Shaping a nanobody against an AcrR family transcriptional regulator

How can a binder grip a surface that is part helix and part proline-rich loop? This site on an AcrR family transcriptional regulator mixes nonpolar rings and side chains with charged groups and exposed backbone, so a partner must cover the former without leaving the latter unsatisfied. The binder here is a nanobody (VHH) of 119 residues. Nothing is measured: all structures and effects on binding are computed predictions.

Target sequence: MAPGTPSGRPPGRPPGRPRSSVDAEVFAATLRTVHELGYTRATVDRIAAAAGVAKTTIYRRWPSKGELITACLIDTFGPLPLTGRDRDEDLAAAIRWGVAKIGEPGVAAAFAGVFTDAVSDPALREVLTTRLQDPYRIALQEALGESEQRVLFVVDVVVGTLLHRMGITGEPMVESDVELMIDMLRHALRT

Starting nanobody: QLQLQESGPGLVKPSETLSLTCTVSGGSSTFAIYYWGWIRQPPGKGLEWIGHIFLGELTYYEPSLENRVTISVDTSKNQFSLKLSSVTAADTAVYYCARLTSDLELAHRGQGTLVTVSS

Structure prediction before any mutation:
């Protein structure tokens, strides 16, 4: 990597996401524990043990398992890869990004678990809506030029499809499945 | 179109807190879904990543600075900020705010502001 690249990138490549922070180690341990034990059995006690930290360290940062999982999902999903140049390209990129993120070890189980908890917990649902869903929804509305209602339905279709594949069908989506979903949603937004 | 502008004092005394603000205008107004970060270039050295923030809540800091650095967002003013405590002459640098890619590459950055730590 040379100084003065067109992107303004610094000389040398900085490390990726910092790996030494307590939060990053706790998030990695969370996903690993959920992957190995499933959501219900991945207790905060077990996550703390897997992360090598005291349970009080976790509770100081995240008051509940639901809030811990929400923060972990936020960290896992990261920036949405939107260009703002072509809505069809941005829709496809967003869908592929969601498929890739949900497919990471432990992520589908963590998401499904916190989703299930949120069905009967309005406070947790509010956390998921405002901290996780709303930022991505707003960005998608801007990039796609679509109403809130239509963007929320796109999210419903993508998330619902991925959860069904993981929980019921038992097989991940292959490229042709992803292409079909993109084509269907692209067509639907034209009406 | 997206513009980032650093502001803050250019001179800070040793042991005090360096405080900078980045004002974001044009382009995207959605702070939450991008990495917003600070980098610096000390005299005669390359660029150093300081840290970034995601969704206004998750902060990521260079491990060697993590105990002295705070990054925060004020969405009502379209600003994010850097505070670096207990500064020494080693913290003298040109400071840049930036929107970073997921690979922490500079997608957009400000013009930079020189901060000198001197008594």
């Amino acid at each position: 990597m040379a100084p003065g690249t067109p992107s303004g990138r610094p000389p040398g490549r900085p490390p990726g996401r910092p790996r030494s922070s307590v939060d990053a180690e706790v998030f990695a341990a969370t996903l690993r524990t959920v992957h190995e034990l499933g959501y219900t059995r991945a207790t905060v006690d077990r996550i703390a043990a897997a992360a090598g930290v005291a349970k009080t360290t976790i509770y100081r940062r995240w008051p509940s398992k639901g809030e811990l999982i929400t923060a972990c999902l936020i960290d896992t999903f990261g920036p949405l890869p939107l260009t703002g140049r072509d809505r069809d390209e941005d829709l496809a990129a967003a869908i592929r990004w969601g498929v890739a993120k949900i497919g990471e070890p432990g992520v589908a189980a963590a998401f499904a678990g916190v989703f299930t908890d949120a069905v009967s917990d309005p406070a947790l649902r509010e956390v998921l809506t405002t901290r996780l869903q709303d930022p991505y929804r707003i960005a998608l509305q801007e990039a796609l030029g679509e109403s809130e209602q239509r963007v929320l339905f796109v999210v419903d279709v993508v998330v619902g499809t991925l959860l069904h594949r993981m929980g019921i069908t038992g097989e991940p989506m292959v490229e042709s499945d992803v292409e079909l979903m993109i084509d269907m949603l692209r067509h639907a937004l034209r009406t | 179109q997206l513009q980032l502008q650093e502001s803050g004092p250019g001179l800070v005394k040793p042991s005090e807190t360096l405080s900078l603000t980045c004002t974001v205008s044009g382009g995207s107004s959605t702070f939450a879904i991008y990495y917003w970060g600070w980098i610096r270039q000390p005299p005669g050295k390359g660029l150093e990543w300081i840290g970034h923030i995601f969704l206004g809540e998750l902060t990521y800091y260079e491990p060697s600075l993590e105990n002295r650095v705070t990054i925060s967002v004020d969405t009502s003013k379209n600003q994010f900020s850097l505070k670096l405590s207990s500064v020494t002459a080693a913290d003298t640098a040109v400071y840049y705010c930036a929107r970073l890619t997921s690979d922490l590459e500079l997608a957009h950055r400000g013009q930079g502001t020189l901060v000198t730590v001197s008594s």

Numbering is sequential along each chain and follows no antibody scheme. Target residues are identified as such, and all others belong to the binder. Each step mutates the template, meaning the best design so far.

1. Does Y60Q favour or disfavour binding to the target? Result: It is predicted to disfavour binding. In CDR2, Y60 rests against target R17 and hydrogen-bonds to target D75, whereas the glutamine variant has no reliable modelled pose. Glutamine can form hydrogen bonds too, but may lack the reach and flat surface needed here. The template is unchanged.

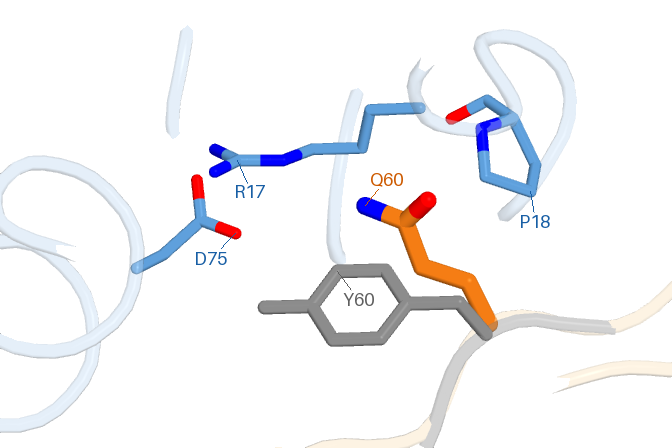
Y60Q laid onto the earlier pose, with the old side chain gray, the new one orange and target R17, P18 and D75 blue. Dashes in these pictures mark polar contacts in a single prediction; a bond that most other predictions lack is treated as absent in the text.

2. Does F54W do anything to binding at all? Result: Yes, it weakens predicted binding. F54, in CDR2, lies on target I74, G78 and P79, where a helix gives way to a loop. With tryptophan, the binder's placement becomes uncertain. The larger ring may fit poorly so close to the target backbone, and F54 stays.

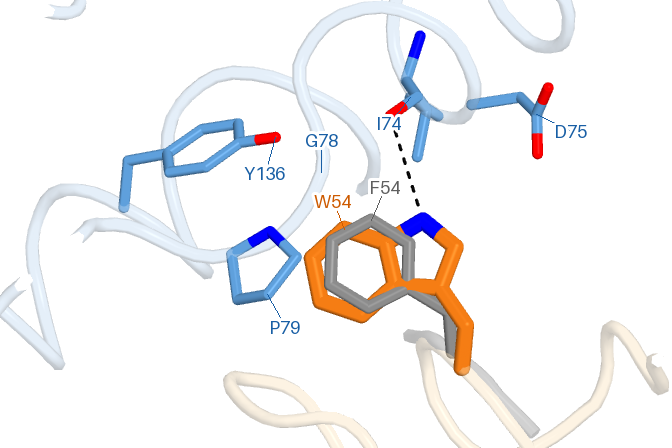
F54W beside target I74, G78, P79 and Y136.

3. What happens to affinity when L106R is introduced? Result: Predicted affinity falls. L106, in CDR3, has no lasting contact with the target in this template, and the arginine variant cannot be positioned with confidence. The contacts therefore do not explain the loss. Leucine is retained.

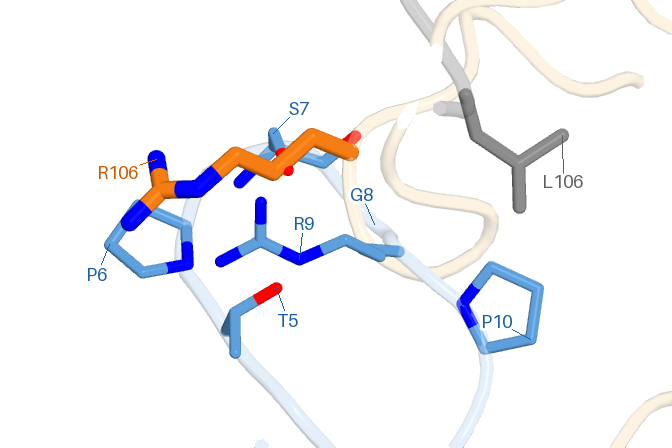
L106R laid onto the earlier pose, near target residues T5 to P10.

4. How does Y35F compare with the template? Result: It probably underperforms. Y35, in CDR1, sits against target P79, a typical pairing of an aromatic ring with proline. Phenylalanine keeps the ring, yet yields no dependable pose. This suggests that the hydroxyl matters, although no hydrogen bond from it to the target is seen. Y35 stays.

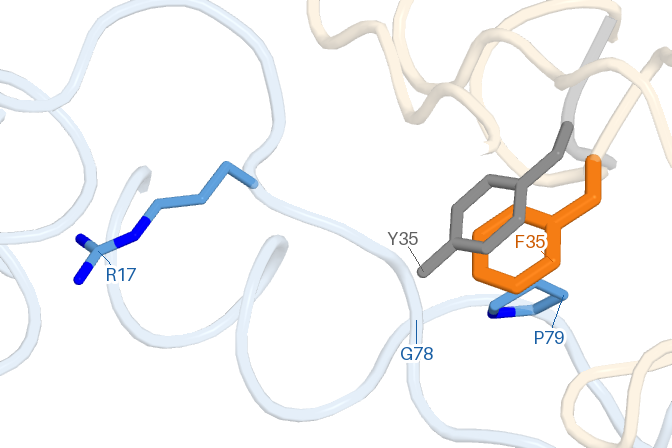
Y35F with target R17, G78 and P79.

5. Should we expect F54R to boost binding? Result: No, expect a decline. The phenyl ring covering target I74, G78 and P79 gives way to a flexible, charged side chain, and the model settles on no clear arrangement. Arginine would plausibly pay to shed water on this mostly nonpolar patch. The mutation is dropped.

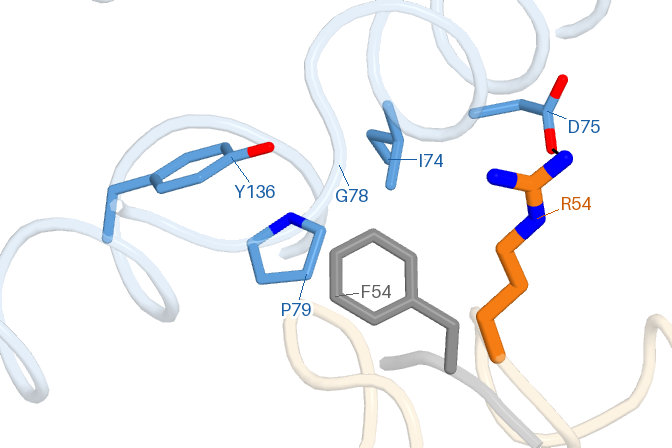
F54R near target I74, D75, G78 and P79.

6. Does L104M favour or disfavour binding? Result: In the prediction, it does neither. L104, in CDR3, only grazes target P14 and P15. The pose shifts with methionine, which brushes target P14 and R17 just as lightly. Exchanging similar nonpolar side chains at so marginal a contact seems to matter little, and the template keeps L104.

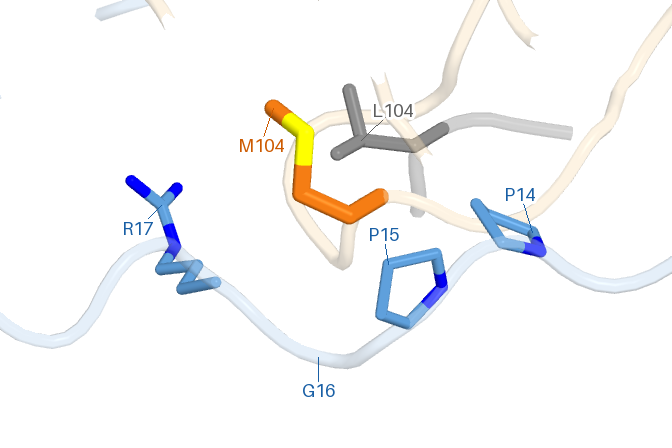
L104M alongside target P14, P15, G16 and R17.

7. Does Y60F have any effect on binding? Result: Yes, it is predicted to weaken it. Phenylalanine could still lie against target R17, but cannot hydrogen-bond to target D75, and no trustworthy pose emerges. Together with step 1, this suggests that the template benefits from having both ring and hydroxyl at position 60. Tyrosine stays.

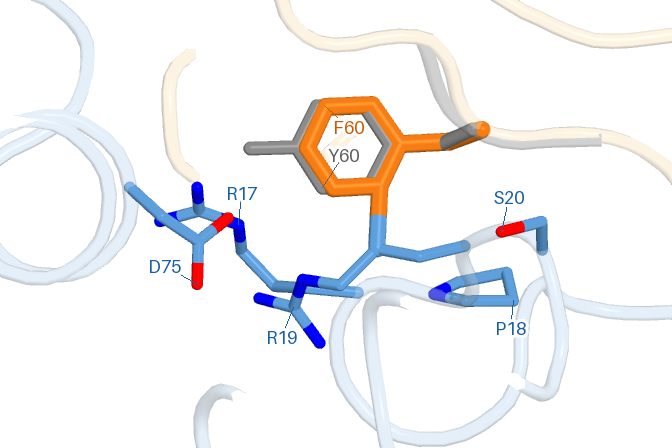
Y60F with target R17, P18, R19 and D75.

8. What happens to affinity with F31N/E105R? Result: Predicted affinity rises sharply. In CDR1, neither F31 nor N31 holds a steady target contact. In CDR3, E105 skims target R9, while R105 has no regular partner in the shifted pose. Direct contacts thus leave the gain unexplained. Replacing an unengaged hydrophobic ring or changing the loop's charge might help, but neither mutation is tested alone. Both enter the template.

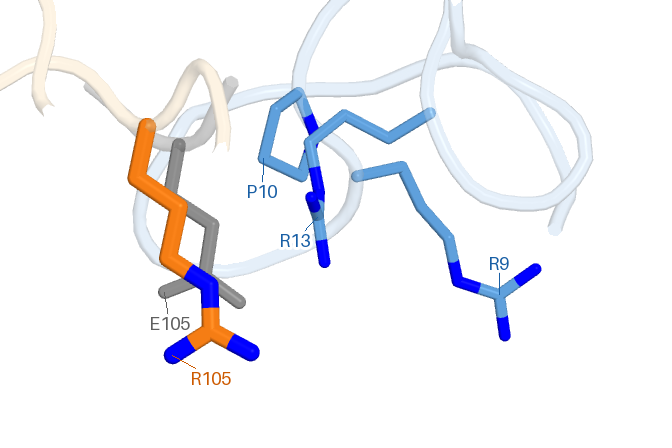
E105R near target R9, P10 and R13.

9. How does Y35L/L104K fare against the new template? Result: It probably underperforms by a wide margin. Y35 had rested on target P79 and L104 on target R13, but the variant cannot be placed reliably. Leucine removes an aromatic face, and lysine brings positive charge toward an arginine-rich loop. Either could hurt, and their effects cannot be separated. Neither is kept.

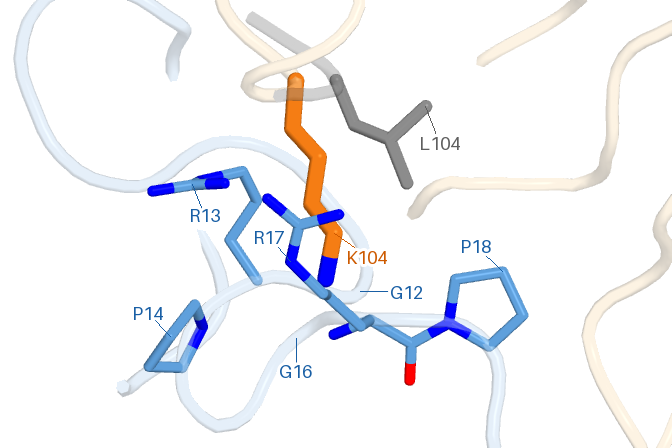
L104K laid onto the earlier pose, beside target R13, P14 and R17.

10. Is F54I likely to boost binding? Result: No, a decline is expected. Isoleucine keeps contact with target G78 and P79 but loses target I74. As the pose shifts, A32 gains a backbone hydrogen bond with target L80 and contact with target Y136, while I33 trades target L80, P135 and Y136 for target L82. Since tryptophan and arginine also fare worse, the patch appears to prefer phenylalanine's size and flat shape. F54 remains.

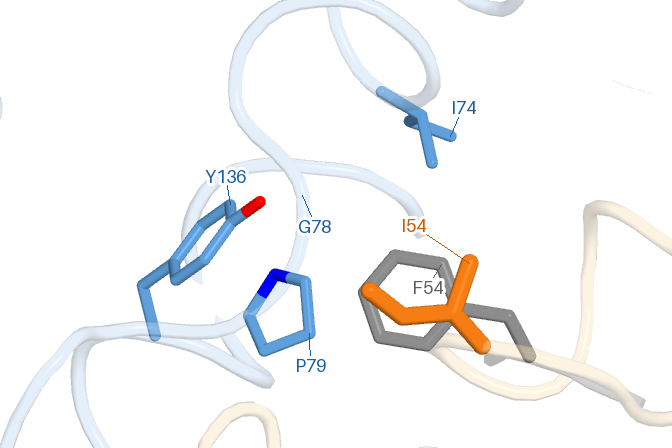
F54I with target I74, G78, P79 and Y136.

11. Does L104Q favour or disfavour binding? Result: It disfavours binding in the model. Like leucine, glutamine lies against target R13, and in a shifted pose it also reaches target P15 and hydrogen-bonds to the backbone of target P14. These added contacts do not explain the decline, though the bond may fail to repay the cost of stripping water from an amide. L104 stays.

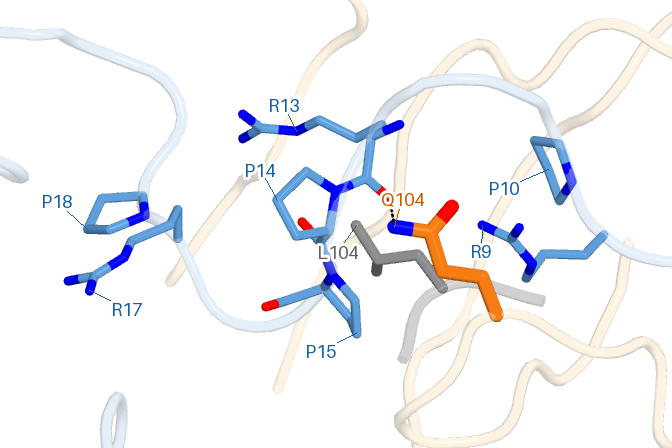
L104Q among target R13, P14, P15 and R17.

12. Does L106I do anything to binding? Result: Yes, modelled binding weakens. L106 has no stable partner, and isoleucine only brushes target M1. The pose moves, however, with Y60 gaining target P18 and L58 losing target F27. Branching nearer the backbone might alter the shape of CDR3, but the cause is unclear. The template stands.

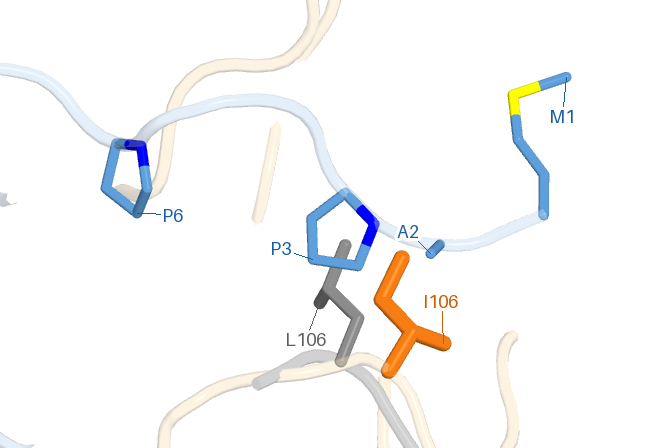
L106I near target M1, A2, P3 and P6.

13. What happens to affinity when I33A is introduced? Result: Computed affinity rises greatly. In CDR1, I33 touches target L80, P135, Y136 and A139, whereas alanine touches only target L82. The binder repositions, and N31 now lies against target I138 and A139 and hydrogen-bonds to target E142. The bulkier isoleucine may have kept the neighbouring part of CDR1 from settling onto this helix. A33 joins the template.

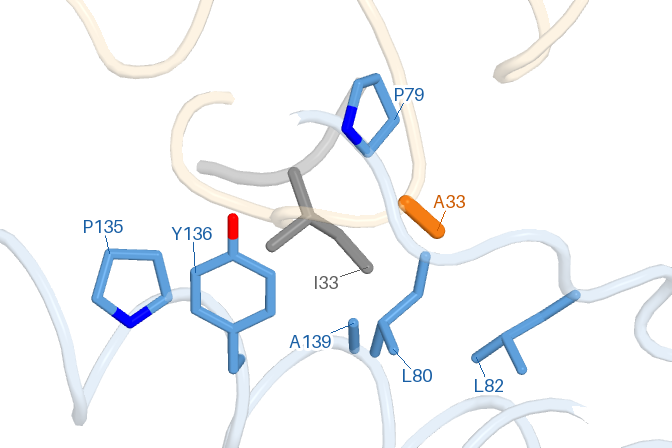
I33A with target L80, L82, P135, Y136 and A139.

14. How does N31Y/Y35W compare with the template? Result: It probably performs far worse. Y31 keeps target I138 but gives up target A139 and the bond to target E142, instead meeting target D134 and P135 and hydrogen-bonding to the backbone of target T130. W35 still rests on target P79. In the altered pose, A32 loses its backbone bond with target P135, Y60 leaves target P15, and L104 leaves target P14. Added bulk at either position could be displacing the binder. Both mutations are dropped.

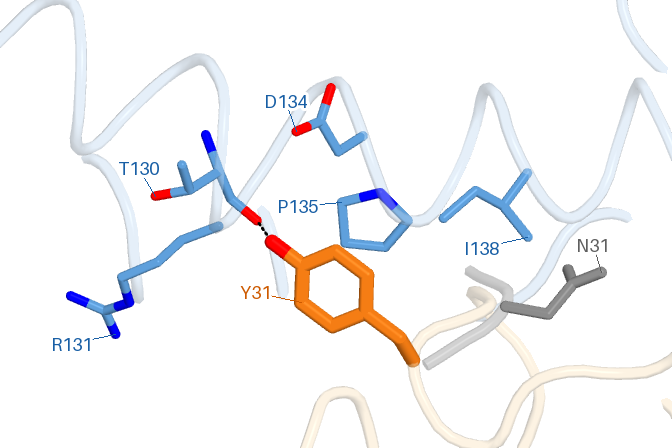
N31Y with the old binder laid onto the new pose, near target T130, D134, P135 and I138.

15. Should we expect a boost from A32S/L106F? Result: No, expect binding to decline. A32 nestles against target P135 and Y136 and forms backbone hydrogen bonds with target L80 and P135. Serine sits instead by target I138 and A139. F106 lies on target R9 and P10, where leucine had only grazed target T5 and P6. S28 and the S29 backbone now bond to target E142, and the A33 backbone to target L80, but N31 loses target A139 and E142, and Y60 loses target P15. CDR1 seems to slide into a poorer alignment, which either mutation could cause. Neither is carried forward.

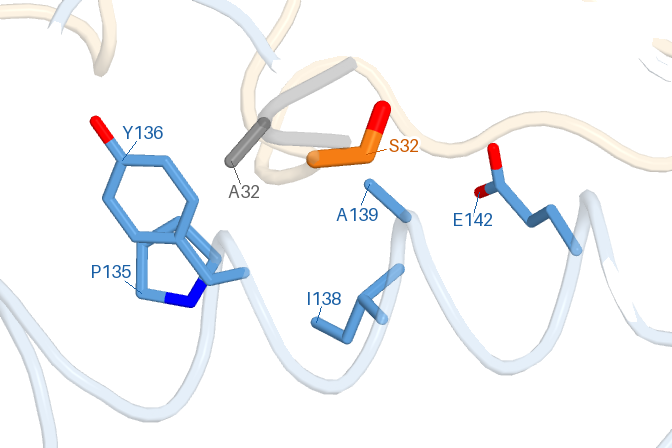
A32S beside target P135, Y136, I138, A139 and E142.

16. Does T30N favour or disfavour binding? Result: It is predicted to favour binding. In CDR1, T30 hardly reaches target P135 and I138, while asparagine sits against both. The S28 backbone gains a hydrogen bond to target E142, although R99 loses its salt bridge with that residue. Asparagine's slightly longer reach plausibly improves the fit along the helix. N30 enters the template.

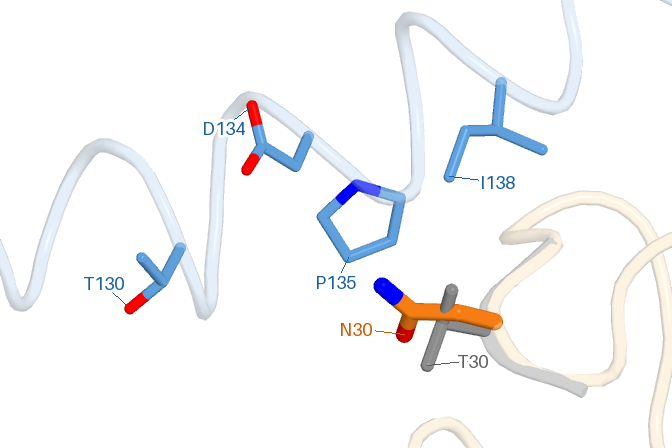
T30N with target T130, D134, P135 and I138.

17. Does L55V change binding at all? Result: Not really, it is predicted to be neutral. Leucine and valine at this CDR2 position both contact target P135, so the smaller nonpolar side chain appears sufficient. Framework residue L47 loses contact with target P10 at no evident net cost. The template keeps L55.

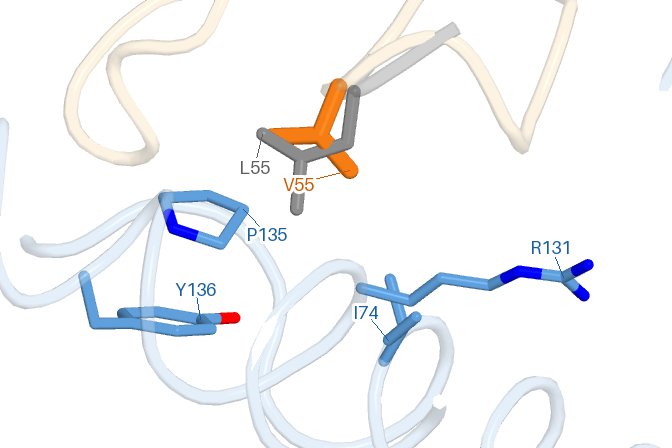
L55V near target I74, R131, P135 and Y136.

18. What happens to affinity with A32M/F54V? Result: Predicted affinity falls steeply. M32 preserves alanine's packing and backbone bonds and adds target G78. V54, however, loses target I74 and G78 and scarcely meets target P79. As the pose shifts, L58 also leaves target I74, S28 loses its bond to target E142 while R99 regains its salt bridge, and L47 moves from target P10 to target T5. The other substitutions at position 54 make valine a plausible cause, but methionine may contribute. Neither is kept.

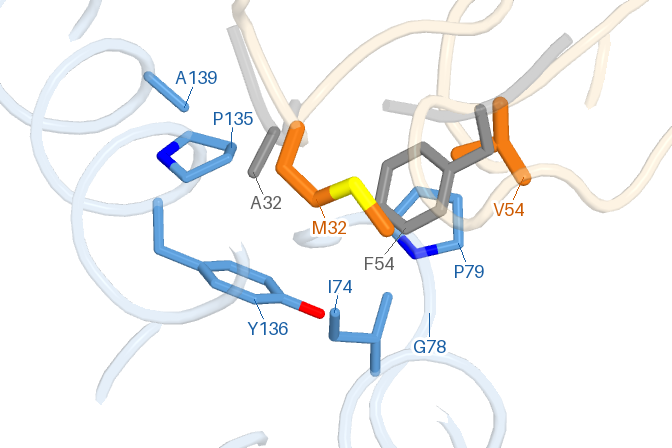
A32M/F54V with target I74, G78, P79, P135 and Y136.

The best design overall is the template from step 16, carrying T30N/F31N/I33A/E105R. It is predicted to bind far better than the starting nanobody, and its interface is modelled with confidence.

Final sequence: QLQLQESGPGLVKPSETLSLTCTVSGGSSNNAAYYWGWIRQPPGKGLEWIGHIFLGELTYYEPSLENRVTISVDTSKNQFSLKLSSVTAADTAVYYCARLTSDLRLAHRGQGTLVTVSS

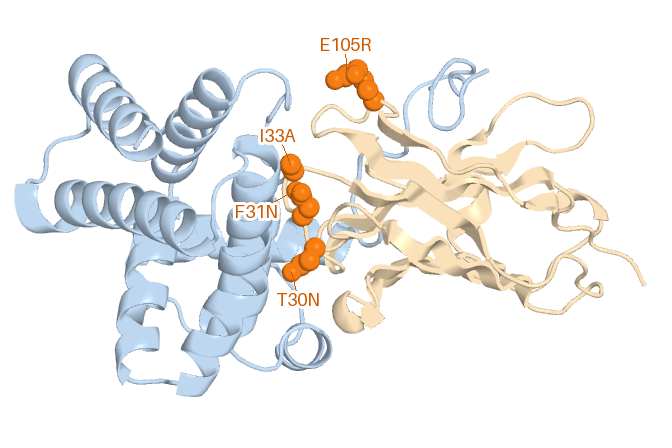
The whole final complex, with the target pale blue, the binder pale orange and the side chains that differ from the start as orange spheres.

What does this target want from a binder? The predictions favour a CDR1 with compact side chains at positions 30 to 33. N30 and N31 lie along the helix bearing target P135, I138 and A139, while N31 and the S28 backbone hydrogen-bond to target E142. A32 forms backbone bonds with target L80 and P135, and alanine does far better than isoleucine at position 33. R105 arrives with N31, so its own value is unknown.

The predictions also favour particular aromatics: phenylalanine at 54 over target I74, G78 and P79, tyrosine at 35 against target P79, and tyrosine at 60, which in the final model lies along target G16 to P18. Around them, L58 covers target I74 and D75, E57 forms a salt bridge with target R131, and position 55 accepts leucine or valine. The target's proline-rich N-terminal stretch rests on L47, W49, H52, L104 and L106, and the T59 backbone pairs with that of target R19, although most of these positions are not varied here.

The changes to avoid, on these predictions, are replacing F54 with a larger, charged or aliphatic side chain, removing the hydroxyl from Y35 or Y60, and putting glutamine at 104 or arginine or isoleucine at 106. Enlarging positions 31 and 35 together is also strongly disfavoured. Throughout, the fit of the whole binder appears to matter more than the contacts gained by any one side chain.